# A minibinder against the antitoxin HipB

Target, antitoxin HipB from Bacillota: MELSEALKMIRSELGITQEELAKEVHVSFSTVNRWENNKSIPNPIGRVVLLDFFQKRKASSYLIEELKKCK

Starting design, an 84-residue minibinder: SDSDDEFIEVIIDALEEMSDDELDRDAAEFEKDRSDEELERLSKIVEKYVRRQRGNEAPRRKVSKRELERLLRFFERIRERKNS

The site on the target combines loop residues H26, V27, S28 and N43 with helical residues that include T31, P44, I45, V48, V49, D52 and K56. Binder helix 1 lies across target I45, V48 and V49, helix 2 runs from target N43 to S28, helix 3 meets target H26, and helix 4 reaches target I45.

Every structure and every shift in binding described here comes from computation, not experiment. Each round mutates the parent sequence, meaning the best design up to that point, and is compared with it. Mutations always refer to the binder.

## Contacts around target H26, N43 and I45

Round 1 combines F7L with E38P, and predicted affinity falls sharply. In the parent, binder F7 rests against target H26 and V49, and binder E38 also touches that histidine. The variant cannot be placed reliably on the target. Leucine gives up the flat aromatic face and proline can disrupt helix 3, so either could be responsible.

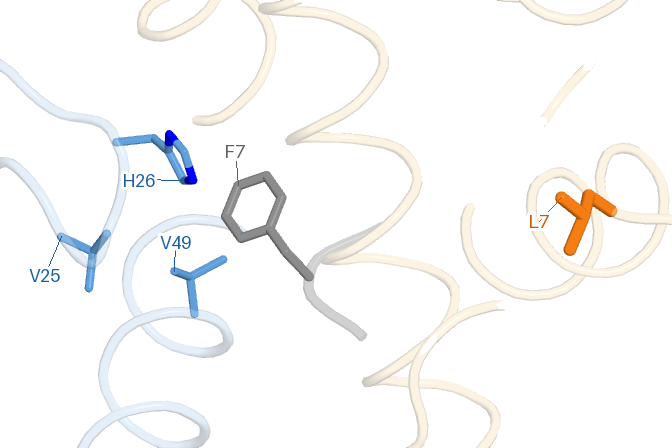
F7L near target V25, H26 and V49, with the variant laid onto the earlier pose (old side chain gray, new one orange, target residues blue). These views use one predicted model apiece and draw its polar contacts as dashes; a bond that most other predictions lack is treated as absent in the text.

In round 2, D26V and D33T make the modelled interaction much weaker. Binder D26 normally hydrogen-bonds to target N43 while lying against P44 and I45, and binder D33 uses its backbone to bond with target S28 and T31. No trustworthy pose emerges for the variant. Valine cannot reproduce the side-chain bond to the asparagine, and both replacements are β-branched, which may strain helix 2.

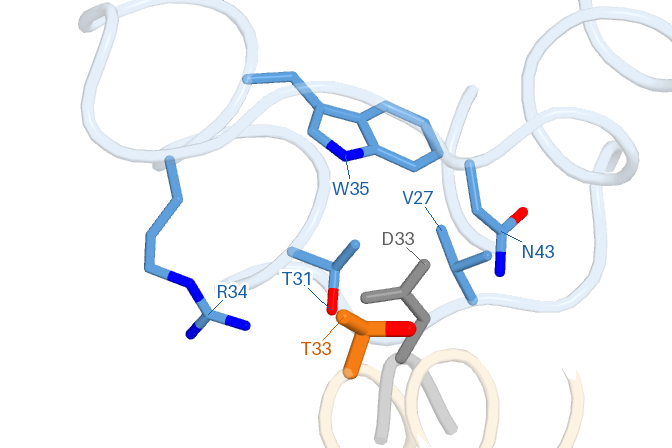
D33T with target V27, T31, R34, W35 and N43.

Round 3 tries M18H with E38T, and the modelled interface deteriorates badly. The binding mode is again uncertain. Histidine is probably a poorer partner for the hydrophobic target I45 than the flexible binder M18, and threonine may be too short to reach target H26 as binder E38 does.

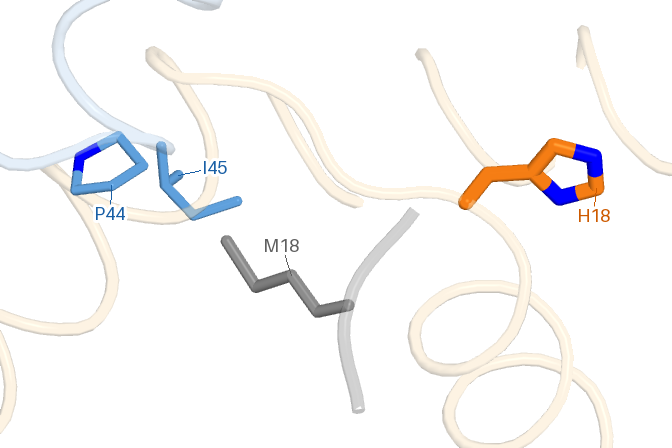
M18H beside target P44 and I45, with the variant laid onto the earlier pose.

## The loop after helix 2 and its surroundings

With R34L and S43V in round 4, predicted affinity rises. Binder R34 had hydrogen-bonded to the backbone of target V25 and H26, whereas the leucine only grazes H26 and V27. Binder position 43 has no lasting contact in either form. Meanwhile binder F30 picks up target V27 and N43, and binder E38 picks up target S28, so removing the long arginine may let its neighbours settle closer. Both mutations enter the parent sequence.

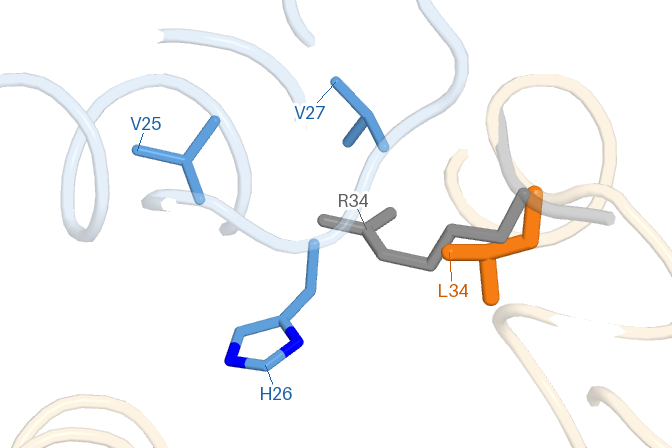
R34L with target V25, H26 and V27.

Round 5 lengthens one acid and shortens another, with E6D and D33E, and is predicted to weaken binding. Binder D6 keeps the salt bridge to target K56. Binder E33 retains the aspartate's contacts and adds packing on target W35, a side-chain hydrogen bond to T31 and a salt bridge to target R34. The contacts do not explain the loss, a reminder that extra interactions need not improve a design.

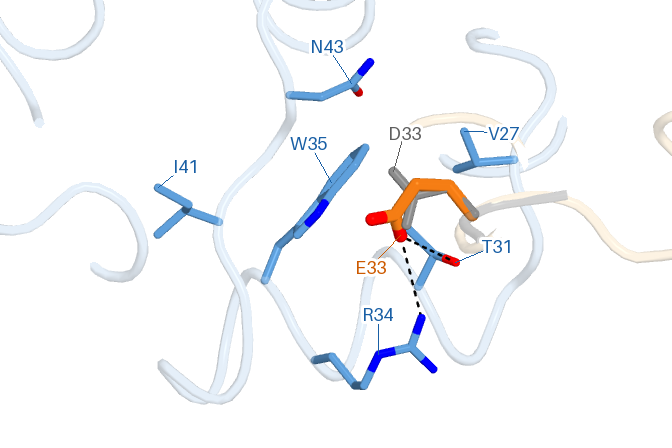
D33E among target V27, T31, R34, W35, I41 and N43.

E38D and F75L follow in round 6, and the modelled interaction gets weaker. Binder D38 still meets target V27 and S28 as the glutamate did, and binder position 75 stays clear of the target. However, binder D33 loses its backbone pairing with target S28 and its packing on V27, and binder D26 no longer packs against target N43. Either mutation might have shifted helix 2 indirectly.

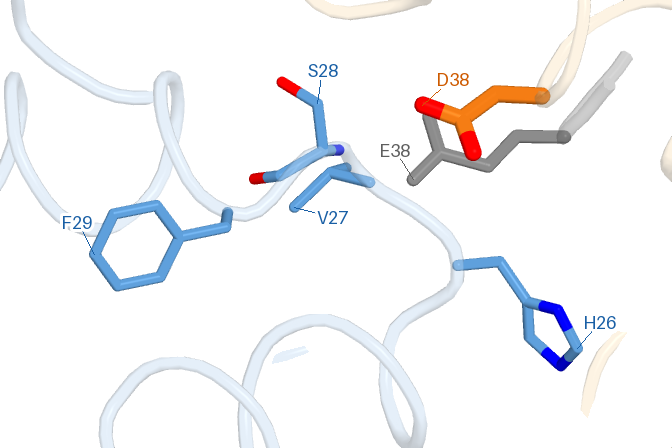
E38D with target H26, V27, S28 and F29.

Round 7 introduces L34V and I45Q, and the modelled interface improves. Binder V34 only brushes target H26, and binder Q45 gives up the isoleucine's faint contact with it. Binder E38 now packs on that histidine and hydrogen-bonds to it, which may outweigh the packing lost by binder V10, L15 and F30. Both mutations are carried forward, though their contributions cannot be separated.

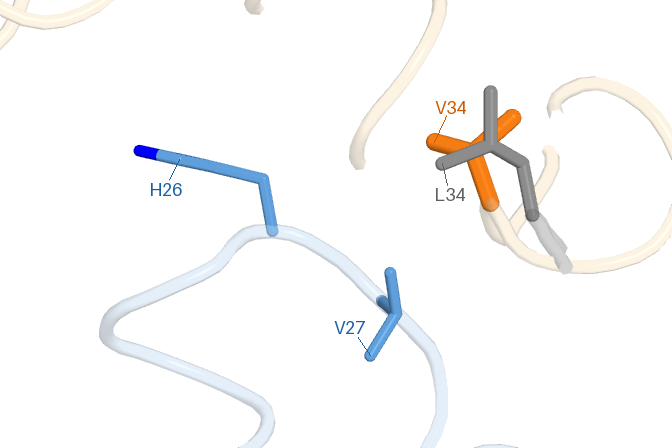
L34V beside target H26 and V27.

In round 8, V10T and D33S are predicted to weaken binding greatly. Binder T10 gains a hydrogen bond to target D52 but loses the valine's packing on V49. Binder S33 keeps the backbone bonds to target S28 and T31, but cannot form the salt bridge to target R34 that the aspartate makes in this parent. Lost hydrophobic contact and lost charge pairing are both plausible costs.

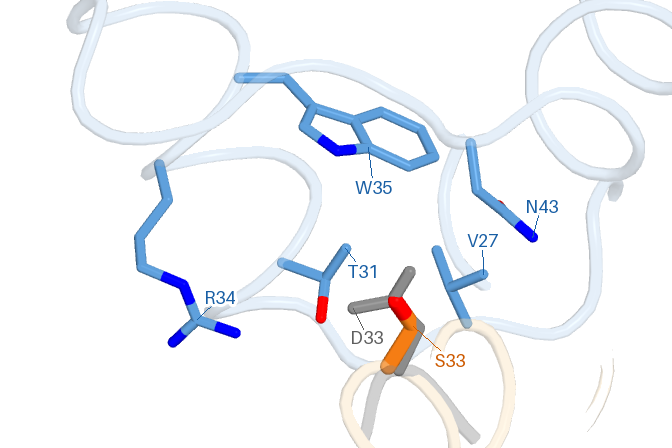
D33S with target V27, T31, R34, W35 and N43.

## The face against target N43, I45 and V48

Round 9 pairs D26Q with F30Y, and predicted affinity falls. Binder Q26 still lies against target P44 and I45, but loses the aspartate's hydrogen bonds to N43 and to the I45 backbone. A short carboxylate seems well suited to accepting bonds there. Binder Y30 trades packing on target V27 for a bond to the H26 backbone, while binder I11 and A14 lose hold of target I45 and V48.

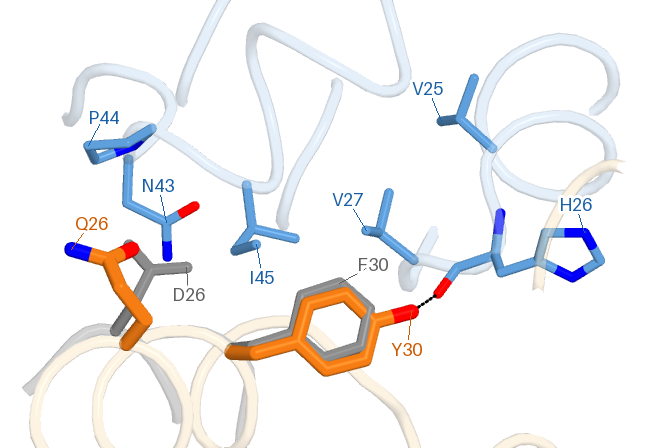
D26Q and F30Y with target V25, H26, V27, N43, P44 and I45.

With A14S and M18L in round 10, the modelled interaction becomes far weaker. Binder A14 and M18 had covered target V48 and I45 respectively, and the variant has no dependable placement. Serine brings a hydroxyl to a nonpolar contact, and branched leucine may not fit where the slender methionine does.

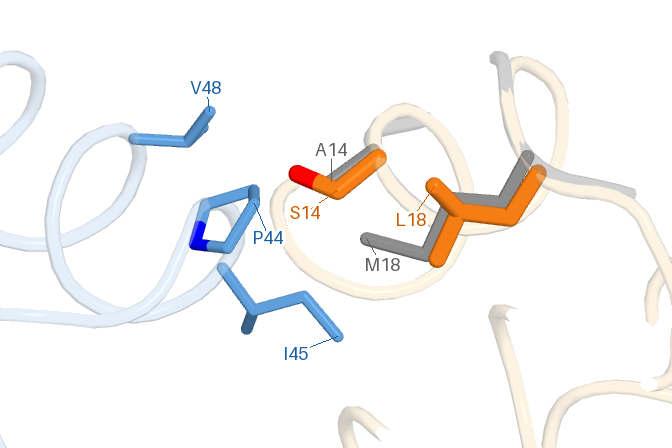
A14S and M18L near target P44, I45 and V48.

Round 11 makes D26A and E38Y, and the modelled interface deteriorates. Binder A26 loses the aspartate's hydrogen bonds and hardly reaches target N43. Binder Y38 packs on target H26 and V49, without the glutamate's bond to the histidine. Helix 1 also appears to shift: binder F7 leaves target H26 and gains V48 and D52, and binder E6 loses its salt bridge to target K56.

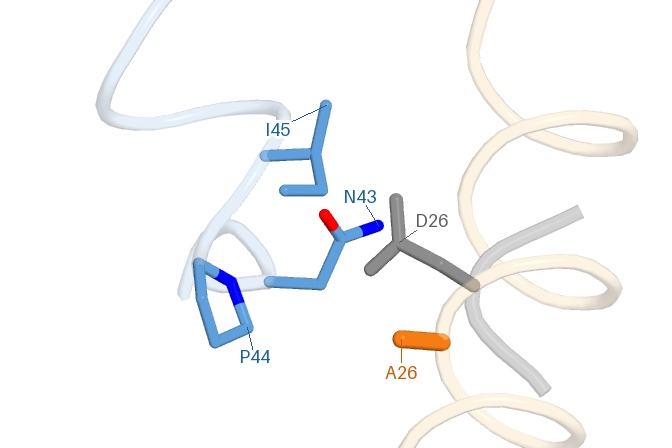
D26A with target N43, P44 and I45.

D26A returns in round 12, this time with E6K, and predicted affinity drops. Binder K6 puts a positive charge near target K56, removing the salt bridge. The alanine again forms no hydrogen bonds, and binder I11 comes off target I45. A new bond from binder D33 to target N43 apparently does not compensate.

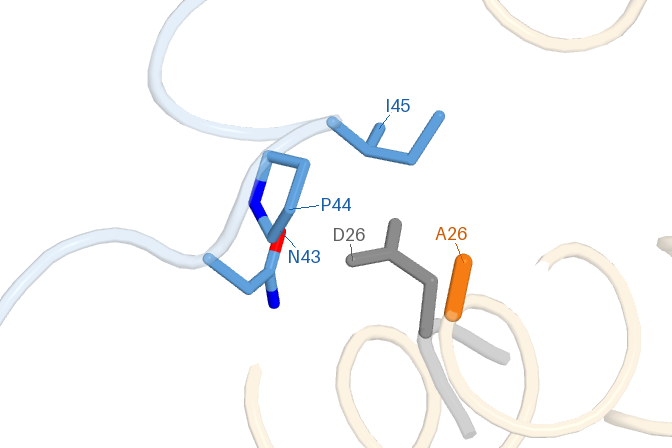
D26A, from the variant that also carries E6K, with target N43, P44 and I45.

Round 13 tests F30L and L42Q, which are predicted to weaken binding severely. Binder L30 touches target N43 instead of the V27 and I45 that the phenylalanine spanned. Binder Q42 swaps packing on target H26 for a hydrogen bond to its backbone, and binder I11 loses target I45. Both mutations give up nonpolar contact, which may account for the loss.

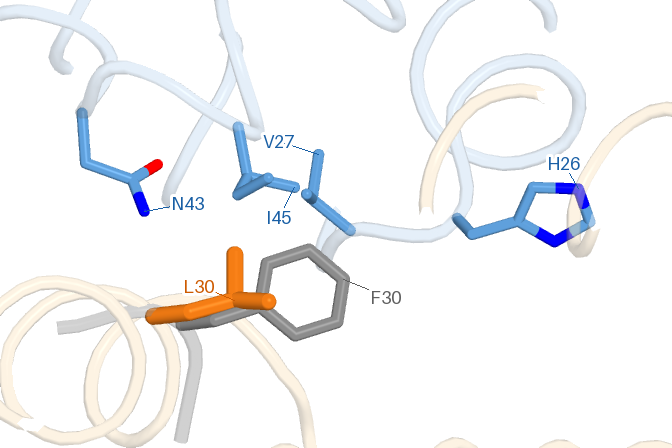
F30L with target H26, V27, N43 and I45.

## Binder positions 7 and 29

In round 14, F7I and E29N lower predicted affinity steeply. Binder I7 loses target H26 and only skims V49 and D52, while binder N29 retains little contact with target N43. Helix 1 gains contacts elsewhere, with target I45, V48 and K56, but they do not appear to make up the difference.

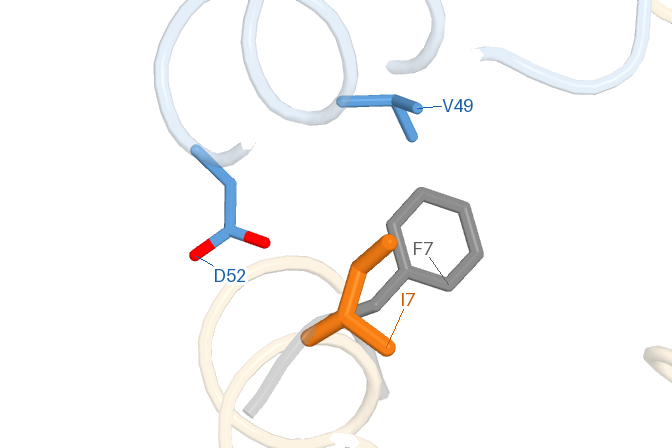
F7I near target V49 and D52, with the old binder laid onto the new pose.

Round 15 changes the same positions with F7Y and E29S, and the modelled interaction gets stronger. Binder Y7 keeps the ring against target H26 and V49, and binder S29 still packs on target N43. Binder L15 regains target I45 as binder F30 loses it. The contrast with leucine and isoleucine suggests that position 7 suits an aromatic ring, although the contacts do not show why this pair beats its parent. Both mutations join the parent sequence.

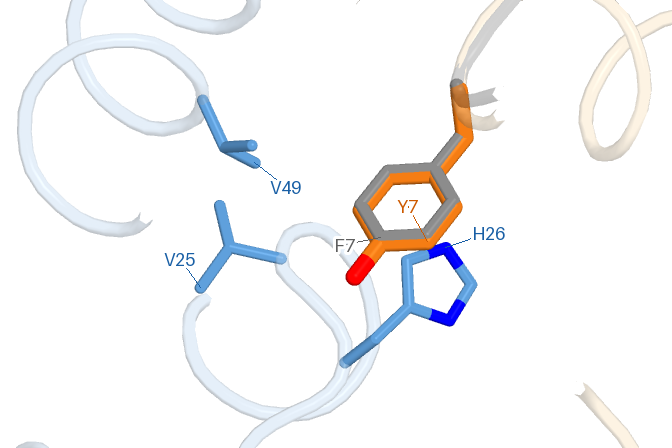
F7Y with target V25, H26 and V49.

## Helices 1 and 3 beside target H26

Round 16 combines D4E with E38D, and the modelled interface deteriorates markedly. Binder E4 loses the aspartate's slight touch on target H26, while binder D38 keeps both packing and a hydrogen bond there. Binder V10 loses target V49, but binder F30 and D33 gain contacts. These changes do not readily explain so large a drop.

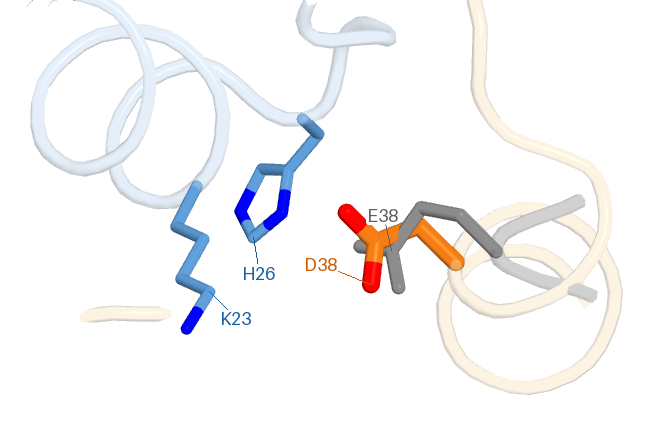
E38D with target K23 and H26.

With E38D and L42F in round 17, predicted affinity falls a long way. Binder D38 now only skims target H26, V27 and S28, binder F42 lacks the leucine's contact with H26, and binder R41 loses its hydrogen bond to that residue. The bulkier phenylalanine may displace helix 3, since the aspartate could still reach the histidine in round 16.

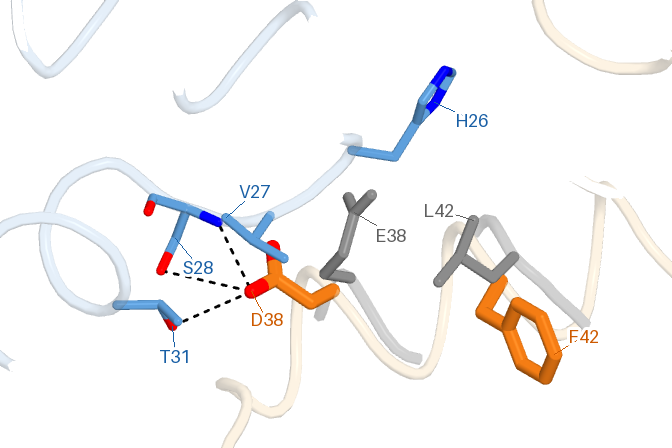
E38D and L42F with target H26, V27, S28 and T31, the old binder laid onto the new pose.

Round 18 places E38D alongside K44R, and the modelled interaction weakens. Binder D38 holds on to target H26, and binder position 44 stays off the interface. Binder R41 again loses its bond to the histidine, although binder S35 gains a backbone bond to it. The shorter acid may subtly alter how helix 3 sits.

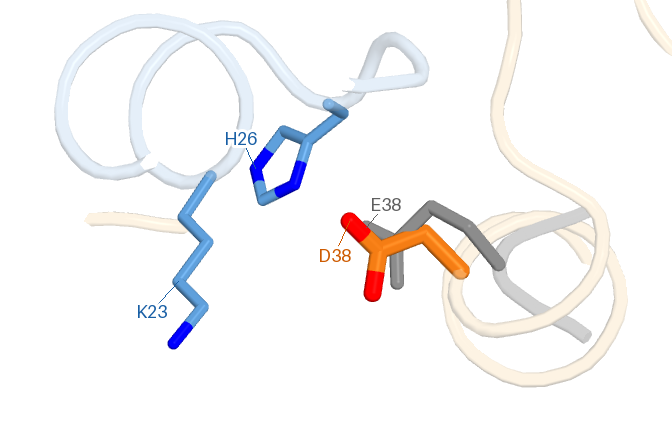
E38D, from the variant that also carries K44R, with target K23 and H26.

Round 19 applies D4E and K48N, which are predicted to weaken binding. Binder E4 again loses its light contact with target H26, and binder position 48 has no persistent contact before or after. Binder V10 slips off target V49 in both D4E variants, hinting at a small movement of helix 1.

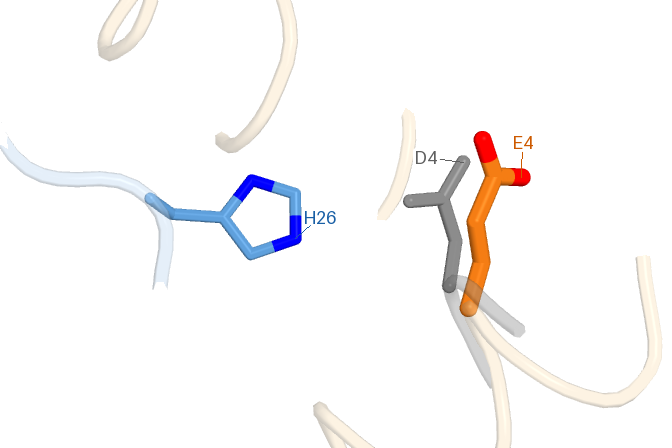
D4E beside target H26.

## What HipB wants from a binder

The best design overall comes from round 15. It differs from the start by F7Y, E29S, R34V, S43V and I45Q, has a confidently modelled interface, and is predicted to bind far more strongly.

Final sequence: SDSDDEYIEVIIDALEEMSDDELDRDAASFEKDVSDEELERLVKQVEKYVRRQRGNEAPRRKVSKRELERLLRFFERIRERKNS

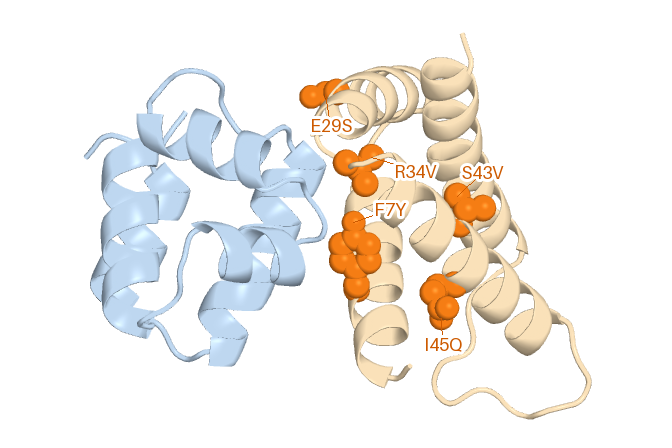
The final complex, with the target pale blue, the binder pale orange and side chains that differ from the start as orange spheres.

Since mutations always come in pairs, preferences at single positions are inferences. The predictions favor nonpolar cover for target I45, V48 and V49, supplied by binder V10, I11, A14, L15, M18 and F74. Around target H26 they favor an aromatic ring at binder position 7, leucine at 42, and hydrogen bonds from binder E38 and R41.

On helix 2, they favor binder D26 for bonding to target N43 and the I45 backbone, and binder D33, whose backbone pairs with target S28. Binder E6 complements target K56. Serine is accommodated at binder position 29, and valine at 34, with phenylalanine best retained at 30.

The predictions argue against replacing binder D26 or D33, shortening binder E38, removing the ring at position 7, or trading nonpolar packing for a new hydrogen bond.